Client: The target is an Mth938-like domain-containing protein from Rhodobacterales.

Target sequence: MPTMLPTEFAGVPVDGYGPGFFRVGGVVHHGRVIVHAEGVHAWGGLEDRAALLALAGRVDVLFLGMGADIAFLPRALTAAVEEAGVMVEPMNSPSAARTYNVTLSEARRVACALVPL

Starting minibinder, 77 residues: NKFAIRKLLLLDYLEEKIEIIKEALKKYPFTEEEKRNFEEFEKKYRKYAKKASEKLLQKFWFFIVRFLALVDEKKNQ

The two are predicted to dock like this:
Amino acid sequence: MPTMLPTEFAGVPVDGYGPGFFRVGGVVHHGRVIVHAEGVHAWGGLEDRAALLALAGRVDVLFLGMGADIAFLPRALTAAVEEAGVMVEPMNSPSAARTYNVTLSEARRVACALVPL
Amino acid sequence: NKFAIRKLLLLDYLEEKIEIIKEALKKYPFTEEEKRNFEEFEKKYRKYAKKASEKLLQKFWFFIVRFLALVDEKKNQ
């Protein structure tokens, strides 16, 4: 099992999702996740600002998946992350995952942070 | 003059993707709201793109990649 594709990251795609989970690079992850070129890690969600701020200097763009729908715009969170130098675009989680996948092969450093359905 | 070069490359990219989206609008079942959103975007793009700041070009890029994701979704229905 090549769980270590160590030298070449084009980014790891989100290749599936459903209630409570995302499949990333063929591996199912339950709960909230952050996905970027270096891999996948758990995320405390919209209240876990520190995990998003840690992307500063590592990514330029964050697609922020708000779950099934955007019930509210997280203005304080997005302002803080943008102040750190990461452009943030909120959308529902399926859209965030798909937009992240569409941009994987491009020259931009992108991530998505996803709240499950 | 690195910003000027990056701007030209980004505009070329956006023009290419706009054409792809226009062809997709003819082929796949977009809602009237989705079509109107693209028309409003294209009006702003045609009016402002050549004189746009880096921030405005970034917003145009966000719109386009989000719409490309929508095209991908329509193709898979």

How does this design sit?

Consultant: All structures and outcomes here are computed predictions, with no binding measurements behind them. The binder mainly uses helix 4. Its Trp61, Phe62 and Val65 cover a patch formed by target Val61, Phe63, Met87, Thr99 and Thr103. Alongside, binder Arg66 and Asp72 form salt bridges with target Glu89 and Arg98, respectively. Each trial is compared with the parent, the best design so far.

Client: Trial 1 combines p.Leu10Ile and p.Glu73Ile. Binder Leu10, in a loop, grazes target Arg108, while Glu73, on helix 4, rests against target Arg98. What happens?

Consultant: Predicted affinity decreases, and no reliable bound arrangement emerges. Neither change can be blamed individually.

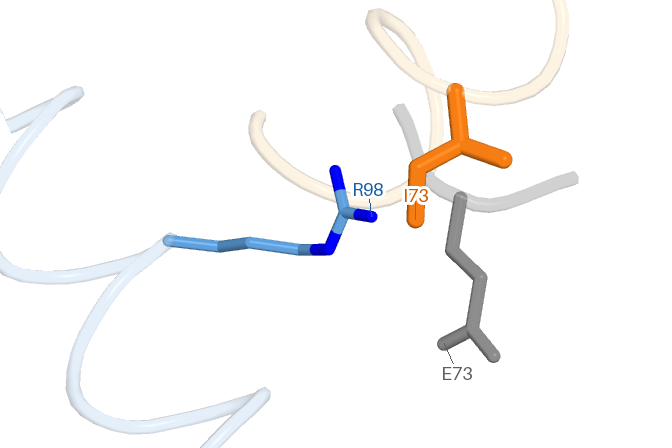
The p.Glu73Ile change, with the old side chain gray, the new one orange and target Arg98 blue. In every panel, a dashed line is a polar contact in that particular model; a bond that most other predictions lack is treated as absent in the text.

Client: Trial 2 pairs p.Val65Ala with p.Asp72Gln. The valine touches target Phe63, Thr99 and Thr103, and the aspartate pairs with target Arg98.

Consultant: The design is much less likely to bind, by the model, and has no dependable placement. Lost hydrophobic bulk, lost charge or both could be responsible.

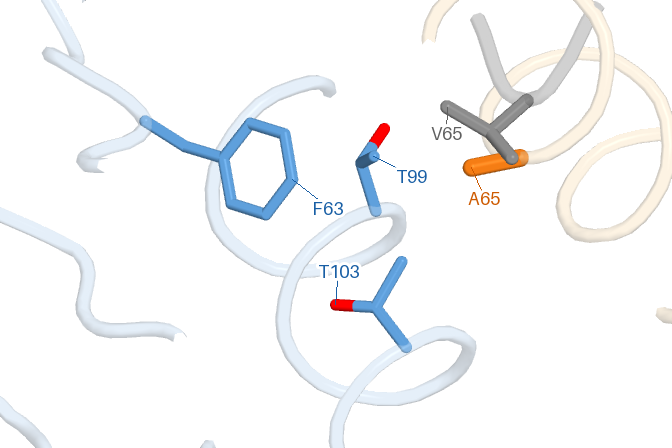
The p.Val65Ala change beside target Phe63, Thr99 and Thr103.

Client: Trial 3 makes p.Arg66Ala and p.Glu73Val. Binder Arg66 engages target Glu89 and hydrogen-bonds to the target's Pro90 backbone; binder Glu73 meets target Arg98.

Consultant: The modelled interaction gets much weaker, leaving the binder's position uncertain. Removing the salt bridge is a plausible cause, though the valine may contribute.

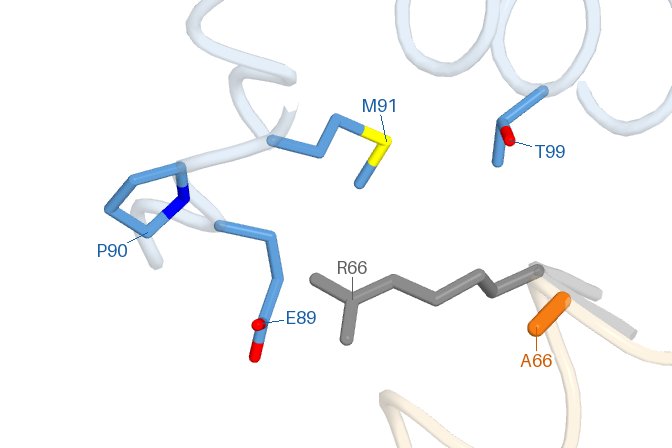
The p.Arg66Ala change near target Glu89 and Pro90.

Client: What about p.Gln58Trp in trial 4? This helix 4 glutamine lies against target Met87 and hydrogen-bonds to target Arg108.

Consultant: It is predicted to be neutral, so the parent stays. Tryptophan keeps the Met87 contact without the hydrogen bond, suggesting that bond is dispensable.

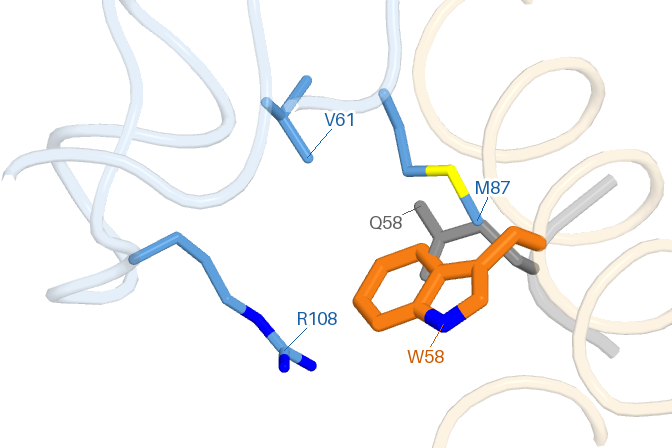
The p.Gln58Trp change near target Met87 and Arg108.

Client: Trial 5 is p.Phe62Arg. The binder's ring nestles among target Val61, Phe63, Met87 and Glu89.

Consultant: This is expected to be a far weaker binder, with no convincing docked structure. A charge probably fits poorly on that largely hydrophobic strand surface.

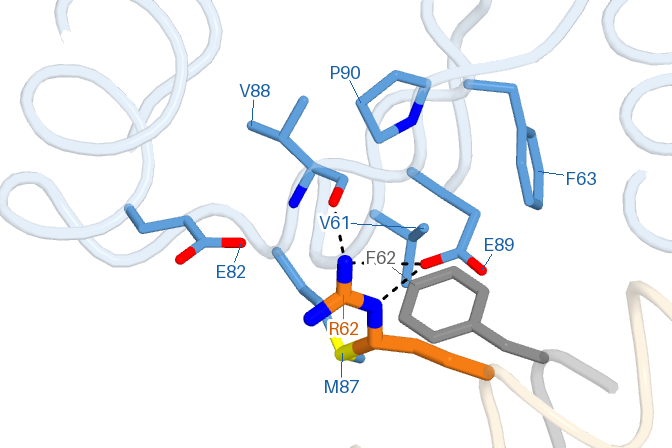
The p.Phe62Arg change among target Val61, Phe63, Met87 and Glu89.

Client: Trial 6 is p.Arg66Lys, replacing the arginine that reaches target Glu89 and Pro90.

Consultant: Predicted affinity increases, and this becomes the parent. Lysine retains the Glu89 salt bridge and trades the backbone hydrogen bond for contact with target Met91. Binder Asp72 also gains target Val102, while binder Trp61 loses target Thr103. The slimmer positive side chain may fit better here.

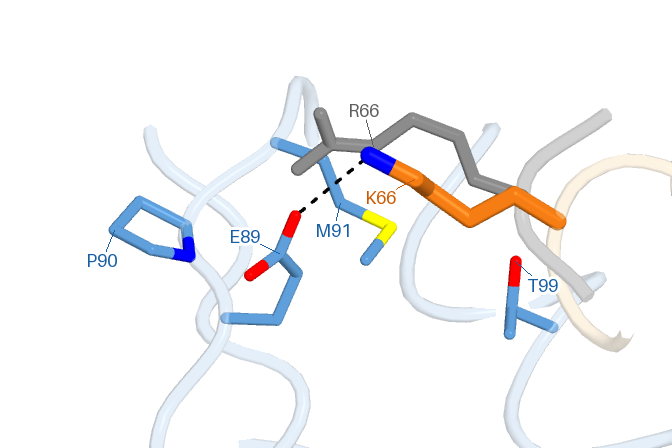
The p.Arg66Lys change beside target Glu89, Pro90 and Met91.

Client: Trial 7 is p.Phe62Trp, again at the ring contacting target Val61, Phe63, Met87 and Glu89.

Consultant: It is predicted to be strongly deleterious, and the binder cannot be placed reliably. With arginine also disfavored, the site seems to select for size and shape as well as hydrophobicity.

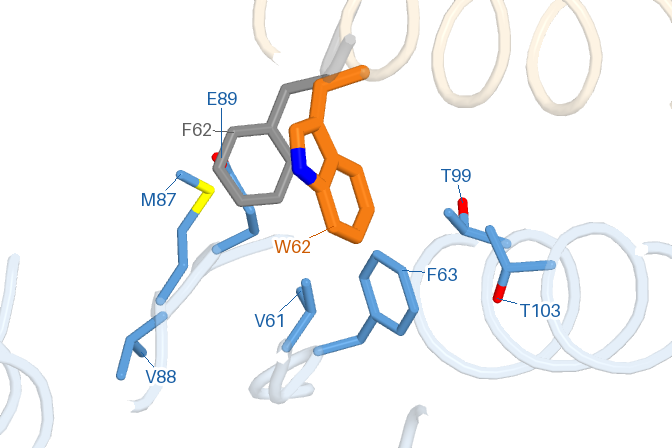
The p.Phe62Trp change among target Val61, Phe63 and Met87.

Client: Trial 8 joins p.Gln58Arg and p.Asp72Glu. The glutamine contacts target Met87 and Arg108; the aspartate contacts target Arg98 and Val102.

Consultant: The modelled interaction gets stronger, and both changes carry forward. Binder Arg58 keeps Met87 and forms a salt bridge with target Glu82. Binder Glu72 loses the Arg98 bridge and only brushes Val102, while the central hydrophobic contacts rearrange. The new charge pair may outweigh the lost one, but neither change is isolated.

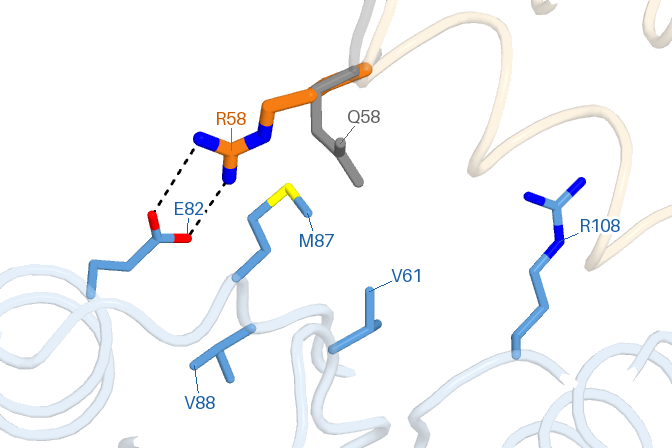
The p.Gln58Arg change near target Glu82, Met87 and Arg108.

Client: Trial 9 is p.Glu73Leu, where the glutamate lies along target Arg98.

Consultant: This is expected to be a stronger binder and becomes the parent. Leucine touches the same arginine, so the contacts alone don't explain it. It may suit the arginine's hydrocarbon stem, and it favors helices more than the isoleucine and valine in the earlier pairs.

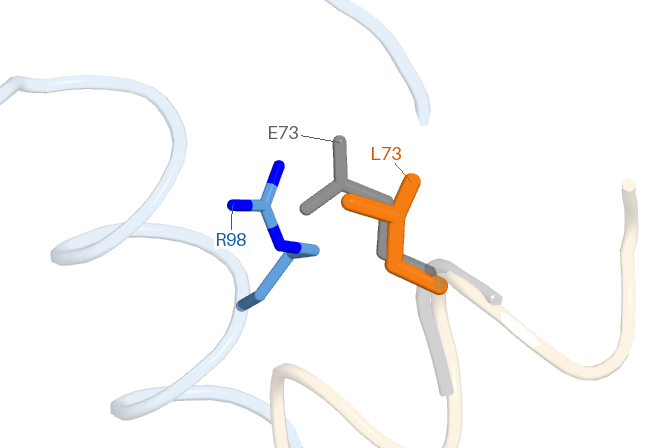
The p.Glu73Leu change beside target Arg98.

Client: Trial 10 combines p.Trp61Thr and p.Val65Asn. The tryptophan covers target Val61, Phe63 and Thr103; the valine meets target Thr99 and Thr103.

Consultant: Predicted affinity decreases sharply, with no trustworthy bound structure. Together, these polar replacements probably strip away much of the hydrophobic interface.

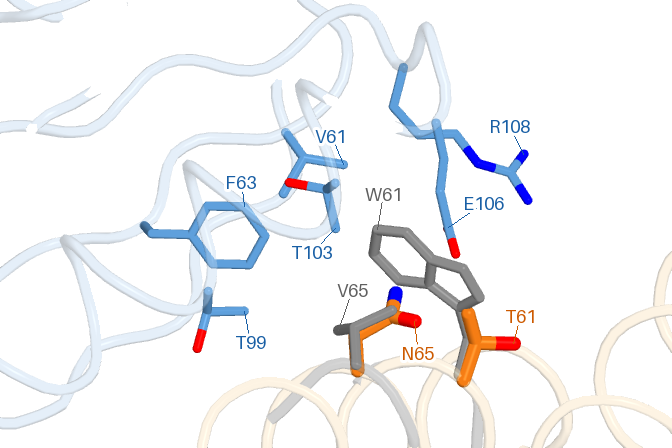
The p.Trp61Thr and p.Val65Asn changes, overlaid on the parent's pose, near target Val61, Phe63, Thr99 and Thr103.

Client: Trial 11 makes p.Pro29Gly and p.Arg58Leu. The loop proline has no lasting target contact; the arginine engages target Glu82 and Met87.

Consultant: The pair is predicted to be strongly deleterious. Leucine keeps Met87 but loses the salt bridge, and glycine stays off the target. The missing charge may matter, as may a floppier loop.

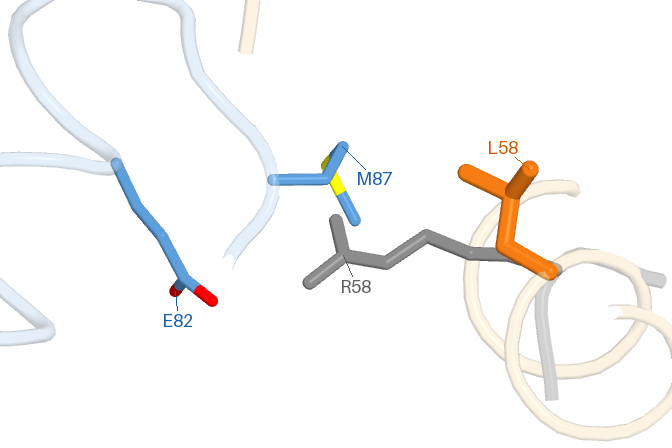
The p.Arg58Leu change beside target Glu82 and Met87.

Client: Trial 12 is p.Trp61Tyr, exchanging the ring that sits on target Val61, Phe63 and Thr103.

Consultant: The modelled interaction gets far weaker. Tyrosine merely skims target Thr103 and Arg108, suggesting this patch needs tryptophan's broader surface.

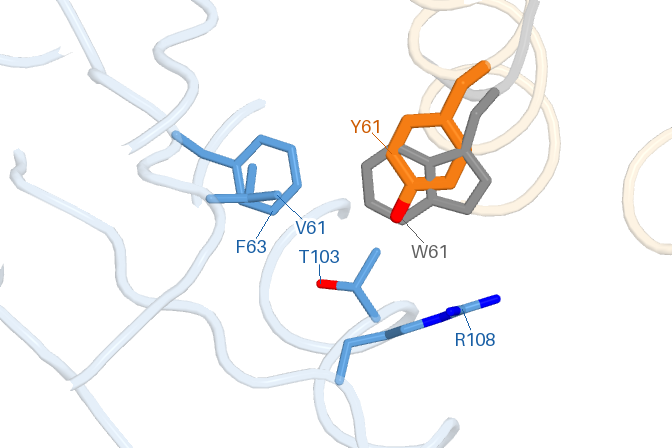
The p.Trp61Tyr change among target Val61, Phe63, Thr103 and Arg108.

Client: Trial 13 pairs p.Leu10Ser with p.Lys51Arg. In the parent, neither loop residue consistently touches the target.

Consultant: The design is more likely to bind, by the model, and both changes are kept. Neither new residue engages the target, but binder Leu8 now meets target Arg108, and binder Lys66 regains its bridge to target Glu89, which has lapsed in the parent. The effect seems indirect, and its source is unclear.

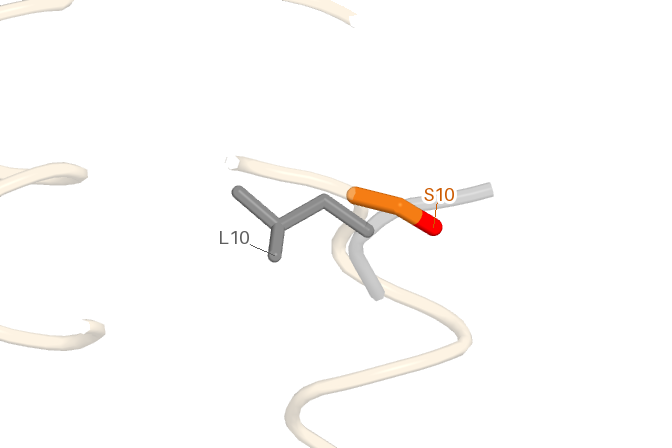
The p.Leu10Ser change, with no target residue close enough to draw.

Client: Trial 14 is p.Lys66Phe. The lysine pairs with target Glu89 and leans on target Met91.

Consultant: Predicted affinity decreases greatly. Phenylalanine contacts target Met91 and Ser95, but that packing apparently cannot replace the charge pair.

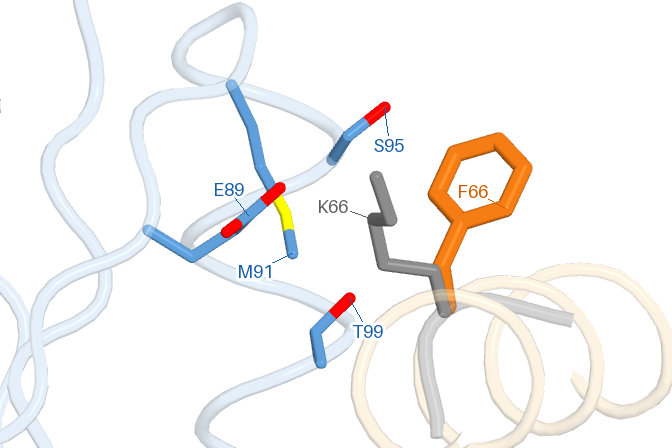
The p.Lys66Phe change near target Glu89, Met91 and Ser95.

Client: Trial 15 makes p.Ala4Arg and p.Val65Ser. The helix 1 alanine just reaches target Asp60; the valine rests on target Thr99 and Thr103.

Consultant: This is expected to be a weaker binder. Arginine finds no stable partner, and serine scarcely reaches the threonines. Some packing appears elsewhere, but binder Leu8 loses target Arg108, binder Leu68 loses target Val102, and the bridge to target Glu89 disappears. A small polar residue may underfill the valine's site, though the arginine could share the blame.

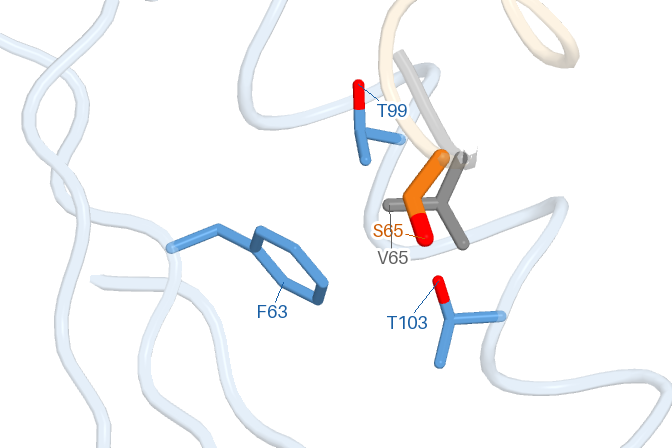
The p.Val65Ser change beside target Phe63, Thr99 and Thr103.

Client: Trial 16 combines p.Leu8Ser and p.Glu72Gln. The helix 1 leucine lies against target Arg108; the glutamate grazes target Val102.

Consultant: The modelled interaction gets weaker. Serine hydrogen-bonds to Arg108, glutamine still brushes Val102, and binder Lys66 loses its salt bridge. The hydrogen bond may be a poor trade for leucine's packing, but the two changes cannot be separated.

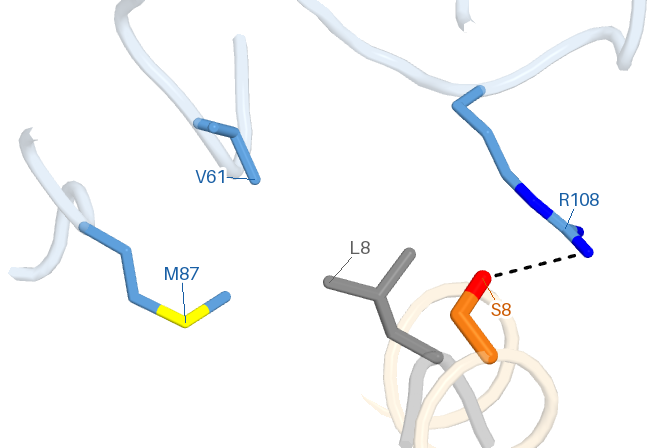
The p.Leu8Ser change near target Val61, Met87 and Arg108.

Client: Trial 17 is p.Glu40Arg, at a helix 3 position without persistent target contact.

Consultant: Predicted affinity is essentially unchanged, and the parent stays. Arginine does not engage the target either, which probably explains the tolerance.

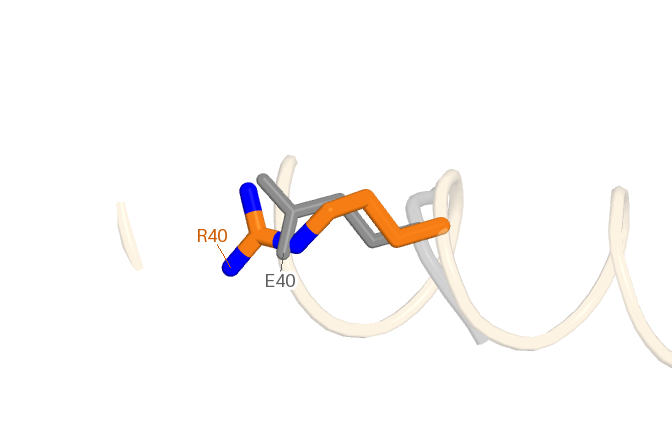
The p.Glu40Arg change, with no target residue close enough to draw.

Client: Which design comes out best overall?

Consultant: The one carrying p.Leu10Ser, p.Lys51Arg, p.Gln58Arg, p.Arg66Lys, p.Asp72Glu and p.Glu73Leu. It is expected to be a much stronger binder than the starting design, and its interface is confidently predicted.

Final sequence: NKFAIRKLLSLDYLEEKIEIIKEALKKYPFTEEEKRNFEEFEKKYRKYAKRASEKLLRKFWFFIVKFLALVELKKNQ

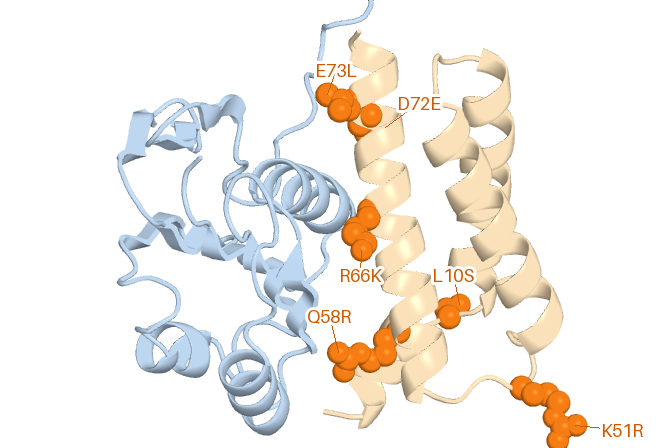
The whole final complex, with the target pale blue, the binder pale orange and side chains differing from the start as orange spheres.

Client: So what does this target want from a binder?

Consultant: The predictions favor a helix with a closely fitted hydrophobic center: binder Trp61 and Phe62 over target Val61 and Phe63, and binder Val65 against target Thr99 and Thr103. Positive residues flank it, with arginine at binder position 58 for target Glu82 and lysine at 66 for target Glu89 and Met91. Leucine is favored at binder position 73, against target Arg98. Supporting contacts run from binder Leu8 to target Arg108, and from binder Tyr13 and Lys17 to target Glu106.

The predictions disfavor even the aromatic swaps tried at binder positions 61 and 62, as well as a positive charge at 62 or its removal at 66. Small or polar residues at 65 and leucine at 58 also look best avoided, although that evidence comes only from paired changes.